Target, the Bacillales competence protein ComFB (possibly a single domain of it): MPIYNVMEEIVKNVLDENIEQLHLSCTCKRCRNDILAISLNKLPPHYIVNKDSSPYIRAAYTADRQGATNILSTVIQAAEIVAKNKRCGN

Starting binder, a nanobody: QVQLQESGGGLVQAGDSLRLSCTTSGSTSRILVVGWFRQAPGEEREFGASITISGETNYADSVKGRFTISRDNAKNTVYLQMNSLKAEDTAVYYCAAAARPSDRTILGSSYWGQGTQVTVSS

Structure prediction before any mutation:
């Protein structure tokens, strides 16, 4: 019986929408996953059991401008950490 | 606190239309999204439709094209217009509201109405 953390999709979308503005030296899958992991560990999770509710929950986070700014700031900080401490071979 | 009250349920014939209302009260300025869910006997509650404070809408595949969600901010009311009703739409319909991101539930909302029965006879 899977449970779903809606924050995973939210954070991934925030990263994808802002990737060009971040001017990362590396955008490989490893670096992107490192950014996602650091970001998710700093944000409160939002677990659901029925994935059918995900559009409703994502809409709440998108509509909250203050919350959206906090999530973006978290992603930016994670991207800076990864840029200084790359774990990929590039 | 946010209170939600559904109204407009009833008994109708297949093919009929019905409009449900969800009136919100209390701390309504913190509401980010209002949604309609439904639960048939012996089944899990399922998502139907939602509308955000900016007016963005989402629908479950089972109701797309037949149901329309809308809101009247002056009345603190969200409507679910249900057209071309089928026997399978028979359920208790619940409205729900999610407020700022600190509100989390297993079903994805912090506040629920008591529900209104919709029965569609074939």
């Amino acid at each position: 019986m899977p449970i779903y953390n809606v924050m995973e999709e939210i954070v991934k979308n925030v990263l994808d929408e802002n990737i060009e503005q971040l001017h990362l030296s590396c955008t490989c899958k490893r670096c992107r996953n490192d950014i996602l992991a650091i970001s998710l560990n700093k944000l409160p999770p939002h677990y659901i059991v029925n994935k059918d509710s995900s559009p409703y929950i994502r809409a709440a986070y998108t509509a909250d401008r203050q919350g959206a700014t906090n999530i973006l700031s978290t992603v930016i900080q994670a991207a800076e950490i990864v840029a200084k401490n790359k774990r990929c071979g590039n | 606190q946010v209170q939600l009250q559904e109204s407009g349920g009833g008994l109708v014939q297949a093919g009929d239309s019905l409009r449900l209302s969800c009136t919100t009260s209390g701390s309504t300025s913190r509401i980010l999204v209002v949604g309609w869910f439904r639960q048939a006997p012996g089944e899990e509650r399922e998502f139907g439709a939602s509308i955000t404070i900016s007016g963005e809408t989402n629908y479950a595949d089972s109701v797309k094209g037949r149901f329309t969600i809308s809101r009247d901010n002056a009345k603190n009311t969200v409507y679910l217009q249900m057209n071309s009703l089928k026997a399978e739409d028979t359920a208790v319909y619940y409205c729900a509201a999610a407020a700022r991101p600190s509100d989390r539930t297993i079903l994805g909302s912090s506040y629920w109405g008591q529900g209104t029965q919709v029965t569609v006879s074939s």

The site is a largely helical stretch of ComFB running from about D52 to I71, with neighbouring loops. Residues are numbered sequentially along each chain, not by an antibody scheme. All structures here are computed, and each change in binding reflects how a prediction rates the variant's interface, with nothing measured.

In the starting model, the target's Y56 lies against binder residues V33 in CDR1, F37 and F47 in the framework, and A98 in CDR3, whose backbone also hydrogen bonds to it. Binder residues L32, V33 and T52 share the small, nonpolar surface of target A60 and A63. The binder's R100 forms a salt bridge with target D64 and a hydrogen bond to Q66. This design is the first lead.

The binder is changed by R30S, in CDR1. What follows for predicted binding is no net effect. Neither the long, charged arginine nor the small serine holds a steady contact with the target, which probably explains the indifference. Elsewhere, binder R100 adds some packing against target D64, to no clear benefit. The current lead keeps R30.

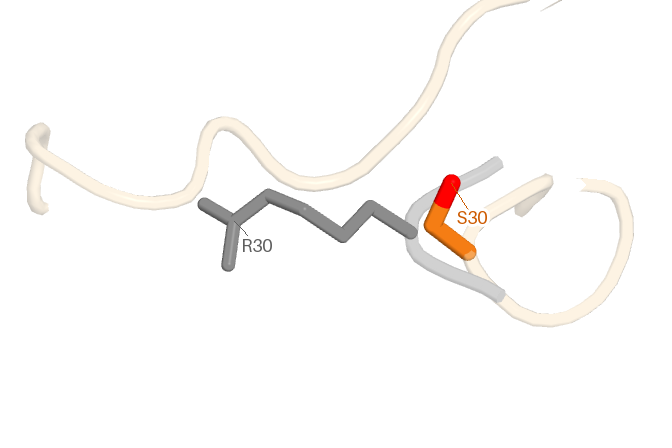
R30S, with the old side chain in gray and the new one in orange; target residues, blue in these close-ups, are too distant to be drawn here. These views use one predicted model apiece and draw its polar contacts as dashes; the text goes by what most predictions agree on, which may be fewer bonds.

As far as binding the target goes, V33A is predicted to be detrimental. The valine in CDR1 rests on target Y56 and A60, and with alanine in its place the complex cannot be modelled with confidence. Removing two methyl groups may cost packing that this design depends on, though there is no reliable structure to confirm that. The edit is dropped.

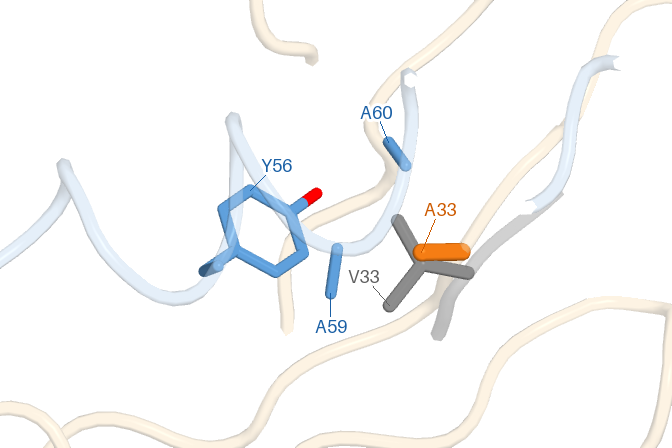
V33A beside target residues Y56, A59 and A60.

The A96F variant is built from the current lead. Toward the target, it is predicted to be the weaker binder. A96, at the base of CDR3, only grazes target Y56, and the phenylalanine variant has no dependable binding pose. A plausible reading is that the ring is too large for the space beside the tyrosine. A96 stays.

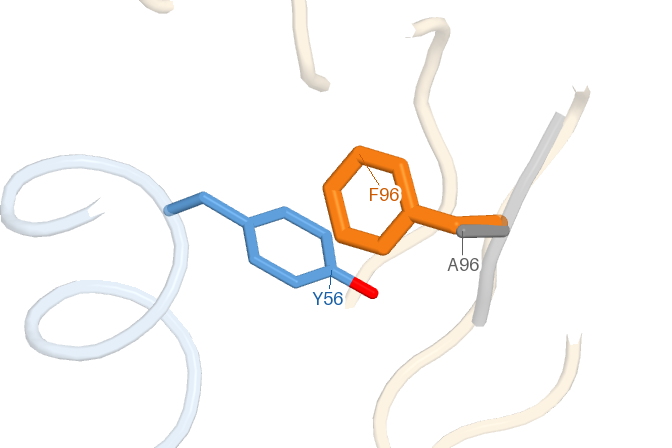
A96F near target Y56, with the variant superimposed on the earlier design's pose.

A98L changes the binder further along CDR3, and what follows is a predicted enhancement of binding. The alanine packs against target Y56 and hydrogen bonds to it through the backbone. Leucine keeps both interactions and also reaches I57 and A60, while binder F37 gains contact with target S53 and binder S50 with Y56. The branched, nonpolar side chain appears to fill a hydrophobic patch that alanine is too short to cover. This design becomes the current lead.

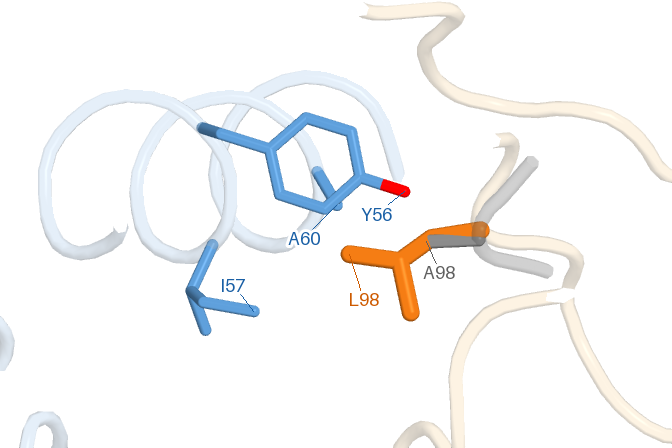
A98L with target residues Y56, I57 and A60.

For binding the target, V33A on top of A98L is predicted to be strongly detrimental. The valine again sits on target Y56 and A60, and the alanine variant again yields no trustworthy pose. Leucine at 98 touches the same target residues, but it does not seem enough to make up for the smaller side chain at 33. The current lead keeps its valine.

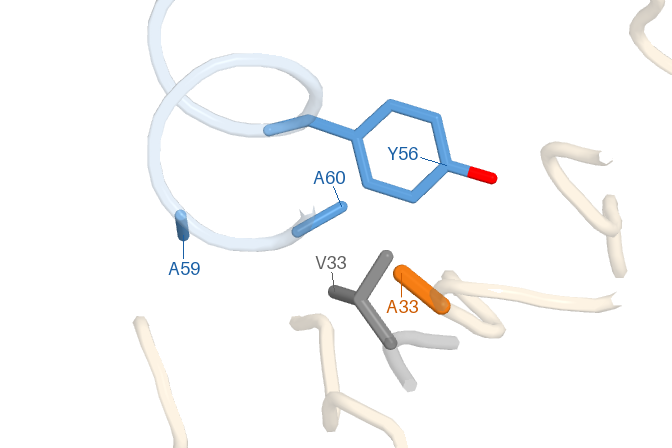
V33A in the A98L background, with target residues Y56, A59 and A60.

The V33F variant is built from the current lead, and is predicted to be by far the weaker binder. Valine's packing on target Y56 and A60 gives way to a complex that cannot be placed with any certainty. Phenylalanine is hydrophobic too, so the likely problem is its bulk, since position 33 already lies close against the target helix. The edit is not kept.

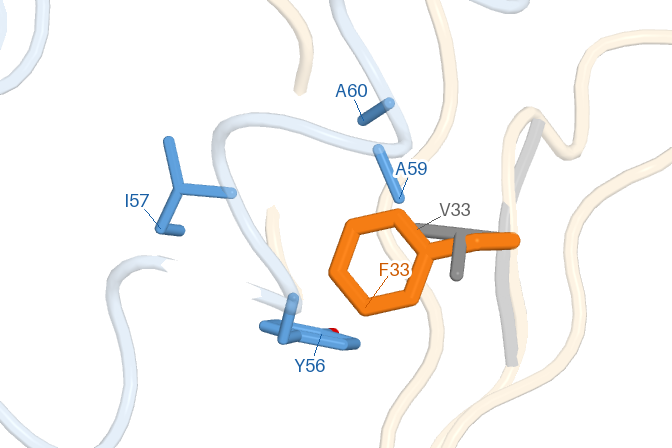
V33F superimposed on the earlier design's pose, with target residues Y56, I57, A59 and A60.

The binder is changed by G35I, at the end of CDR1. What follows is a large impairment of predicted binding. Glycine makes only the lightest contact with target Y56, and with isoleucine no convincing pose emerges. The absence of a side chain may be what leaves room for the tyrosine in this binding mode. G35 is retained.

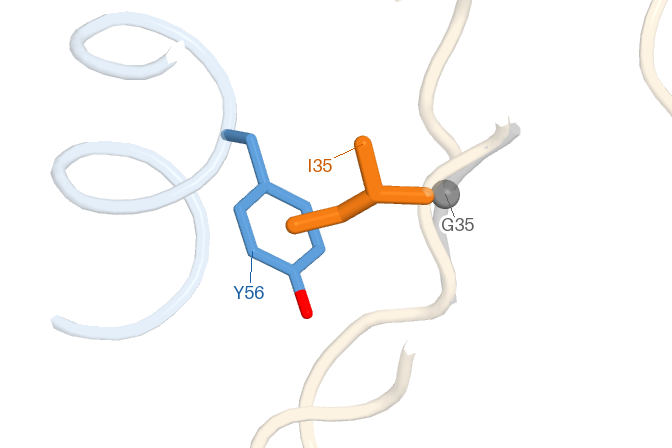
G35I near target Y56, with the variant overlaid on the earlier design's pose.

As far as binding goes, the binder's CDR2 edit E56Y is predicted to be neutral. The glutamate just brushes target T62, and the tyrosine that replaces it finds no lasting contact. The position seems too peripheral for either a charge or an aromatic ring to matter much. The current lead is unchanged.

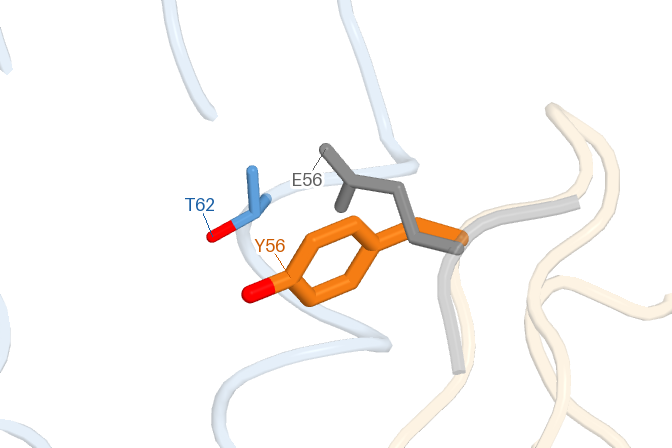
The binder's E56Y edit near target T62.

The G108L variant is built from the current lead. Toward the target, it is predicted to be the stronger binder. This CDR3 glycine hardly reaches target H46, whereas leucine packs on A60 and Y61 and makes a backbone hydrogen bond to Y61. The surrounding interface shifts as well: binder I106 gains target L43, N70 and I71, while binder F47 loses D52, N58 loses P55 and L107 loses A60.

The benefit probably comes both from burying the leucine and from reseating CDR3 on more hydrophobic surface. This design, carrying A98L/G108L, becomes the current lead.

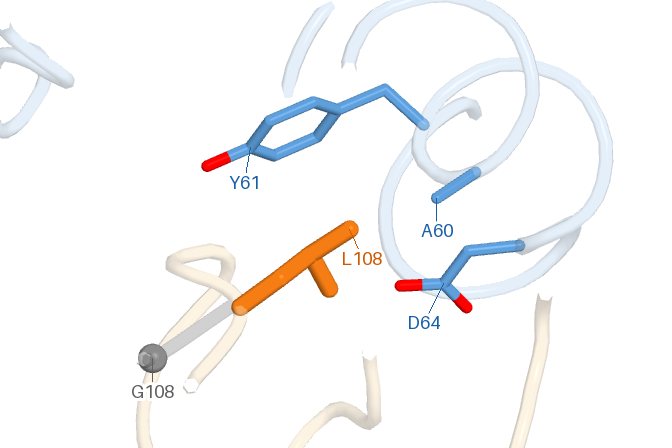
G108L with target residues A60, Y61 and D64.

R104G changes the middle of CDR3, and what follows for predicted binding is impairment. Neither residue keeps a steady contact with the target, so direct interactions do not explain the result. Binder I106 does lose target L43, and glycine may leave the loop more flexible, but that is conjecture. R104 stays.

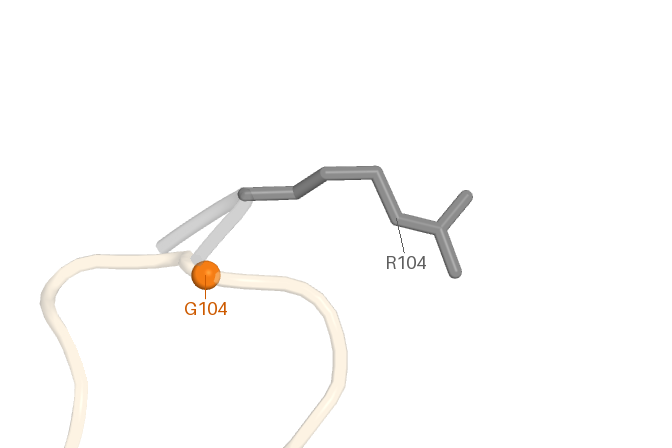
R104G, with no target residue near enough to be drawn.

Where binding the target is concerned, R100Q is predicted to be detrimental. The arginine packs against target D64 and Q66, forming a salt bridge with the first and a hydrogen bond with the second. Glutamine still touches D64 and hydrogen bonds to it, but has no charge to pair with it and no longer engages Q66.

Binder F47 regains target D52, but S50 loses Y56, I106 loses L43, and the L108 backbone loses its hydrogen bond to Y61. Arginine's charge and reach both seem useful here, and the current lead keeps it.

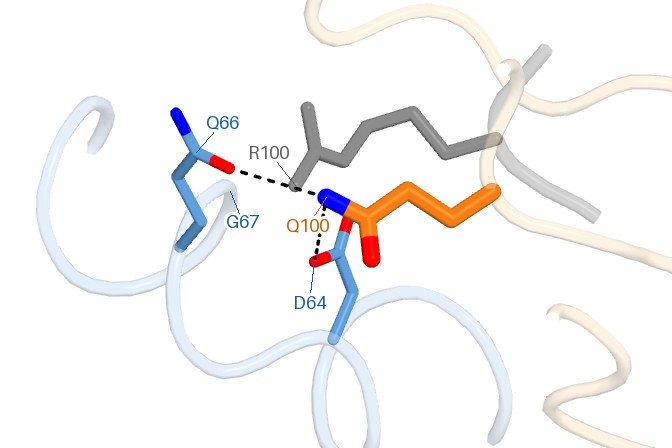
R100Q with target residues D64, Q66 and G67.

The G35Y variant, built from the current lead, is predicted to be neither stronger nor weaker toward the target. Its pose, however, is different. Where glycine skims target Y56, the tyrosine packs on T69, L72 and S73 and hydrogen bonds to the backbone of A68, T69 and L72. The similar outcome thus belongs to another binding mode, and is no evidence that the original one has room for a ring at 35. The edit is not carried forward.

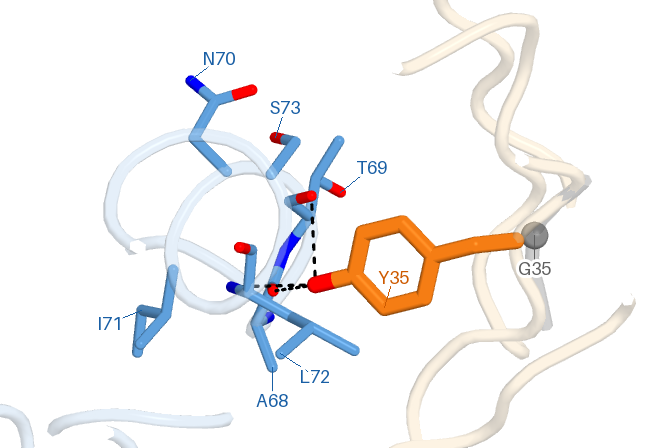
G35Y with target residues A68, T69, N70, I71, L72 and S73, the old binder superimposed on the new pose.

The binder is changed by V34P, in CDR1. What follows is impairment of predicted binding. Valine and proline alike make only marginal contact with target Y56. Nearby, the backbone of binder V33 gains a hydrogen bond to Y56, while binder T52 loses target A59. These changes explain little, though proline's rigid ring and missing amide hydrogen could disturb the strand that carries residues 33 and 35. V34 is kept.

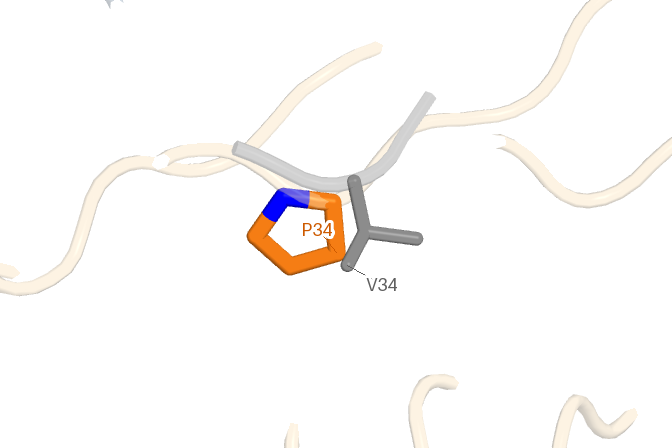
V34P, with no target residue within drawing distance.

As far as binding the target goes, V33A on top of A98L/G108L is predicted to be beneficial. Alanine now packs on target Y56 and A60, just as valine does. Binder F47 recovers target D52, and the backbone of binder A97 gives up a hydrogen bond to Y56.

The only sequence difference from the previous V33A design is G108L. Possibly the reseated CDR3 holds the pose firmly enough that valine's extra bulk is no longer needed, and a smaller residue fits more comfortably; the contacts alone do not settle it. This design becomes the current lead.

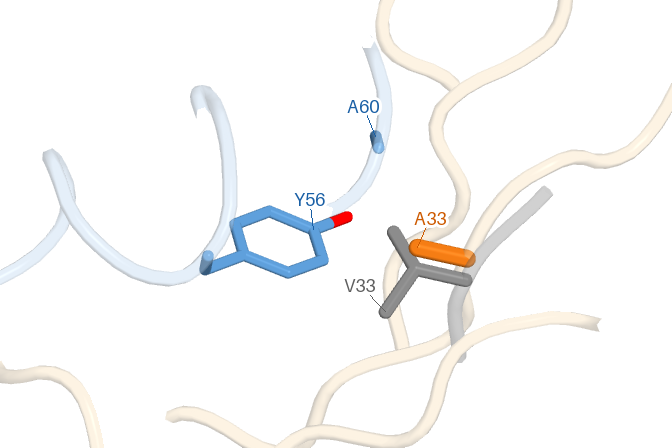
V33A in the A98L/G108L background, with target residues Y56 and A60.

The S50V variant is built from the current lead. Toward the target, it is predicted to be the weaker binder. The CDR2 serine lies against target Y56, and valine keeps that contact and adds A59. The backbone hydrogen bond from binder A97 to Y56 returns, but binder A33 loses its packing on that tyrosine. The branched side chain may disturb how Y56 sits, at a cost the added contacts do not repay. S50 stays.

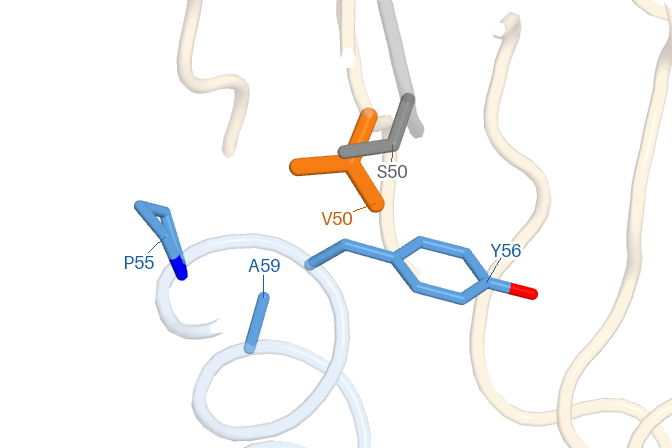
S50V with target residues P55, Y56 and A59.

The binder is changed by G35D, and what follows is a large predicted impairment. Glycine's slight contact with target Y56 is replaced by a complex with no reliable pose. Aspartate would put both bulk and a poorly solvated charge beside the ring. Since none of the replacements tried at 35 preserves the original pose with confidence, lack of room is the simplest inference. The edit is dropped.

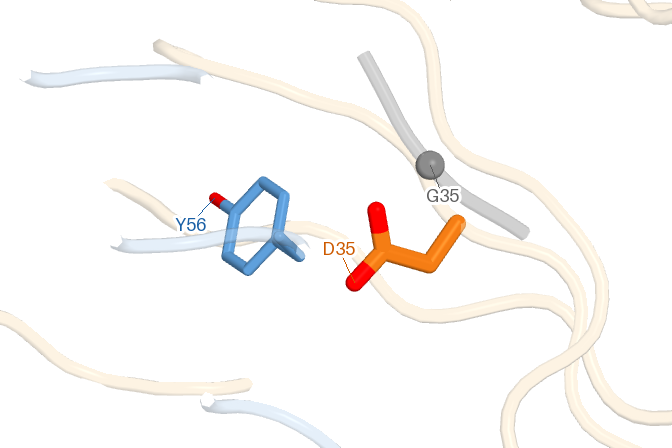
G35D near target Y56.

The best design overall carries V33A/A98L/G108L. It is predicted to bind far better than the starting nanobody, and its interface is modelled with confidence.

Final sequence: QVQLQESGGGLVQAGDSLRLSCTTSGSTSRILAVGWFRQAPGEEREFGASITISGETNYADSVKGRFTISRDNAKNTVYLQMNSLKAEDTAVYYCAALARPSDRTILLSSYWGQGTQVTVSS

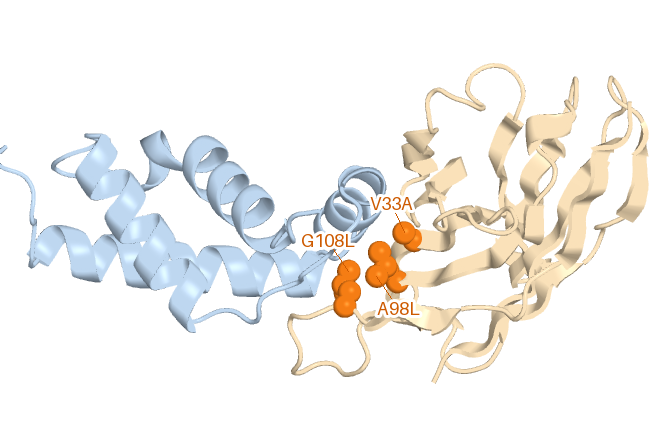
The final complex, with the target in pale blue, the binder in pale orange and the side chains that differ from the start as orange spheres.

The predictions favor a binder that closely surrounds target Y56 and covers the nonpolar surface beside it. Leucine suits binder position 98, against target Y56, I57 and A60, and position 108, against A60 and Y61; both also contribute backbone hydrogen bonds. Arginine at 100 is preferred to glutamine for engaging target D64 and Q66. Binder F37 and F47 flank Y56, and I106 and L107 extend the interface to target P44, H46, N70 and I71, although these binder positions are not themselves varied.

Close to Y56, the models otherwise favor small binder residues: glycine at 35, serine at 50 and alanine at 96. Position 33 depends on context, with valine preferred until L108 is present and alanine preferred with both leucines in place. They argue against added bulk at these positions, an acid at 35, proline at 34 and glycine at 104, while the edits at binder positions 30 and 56 make no predicted difference.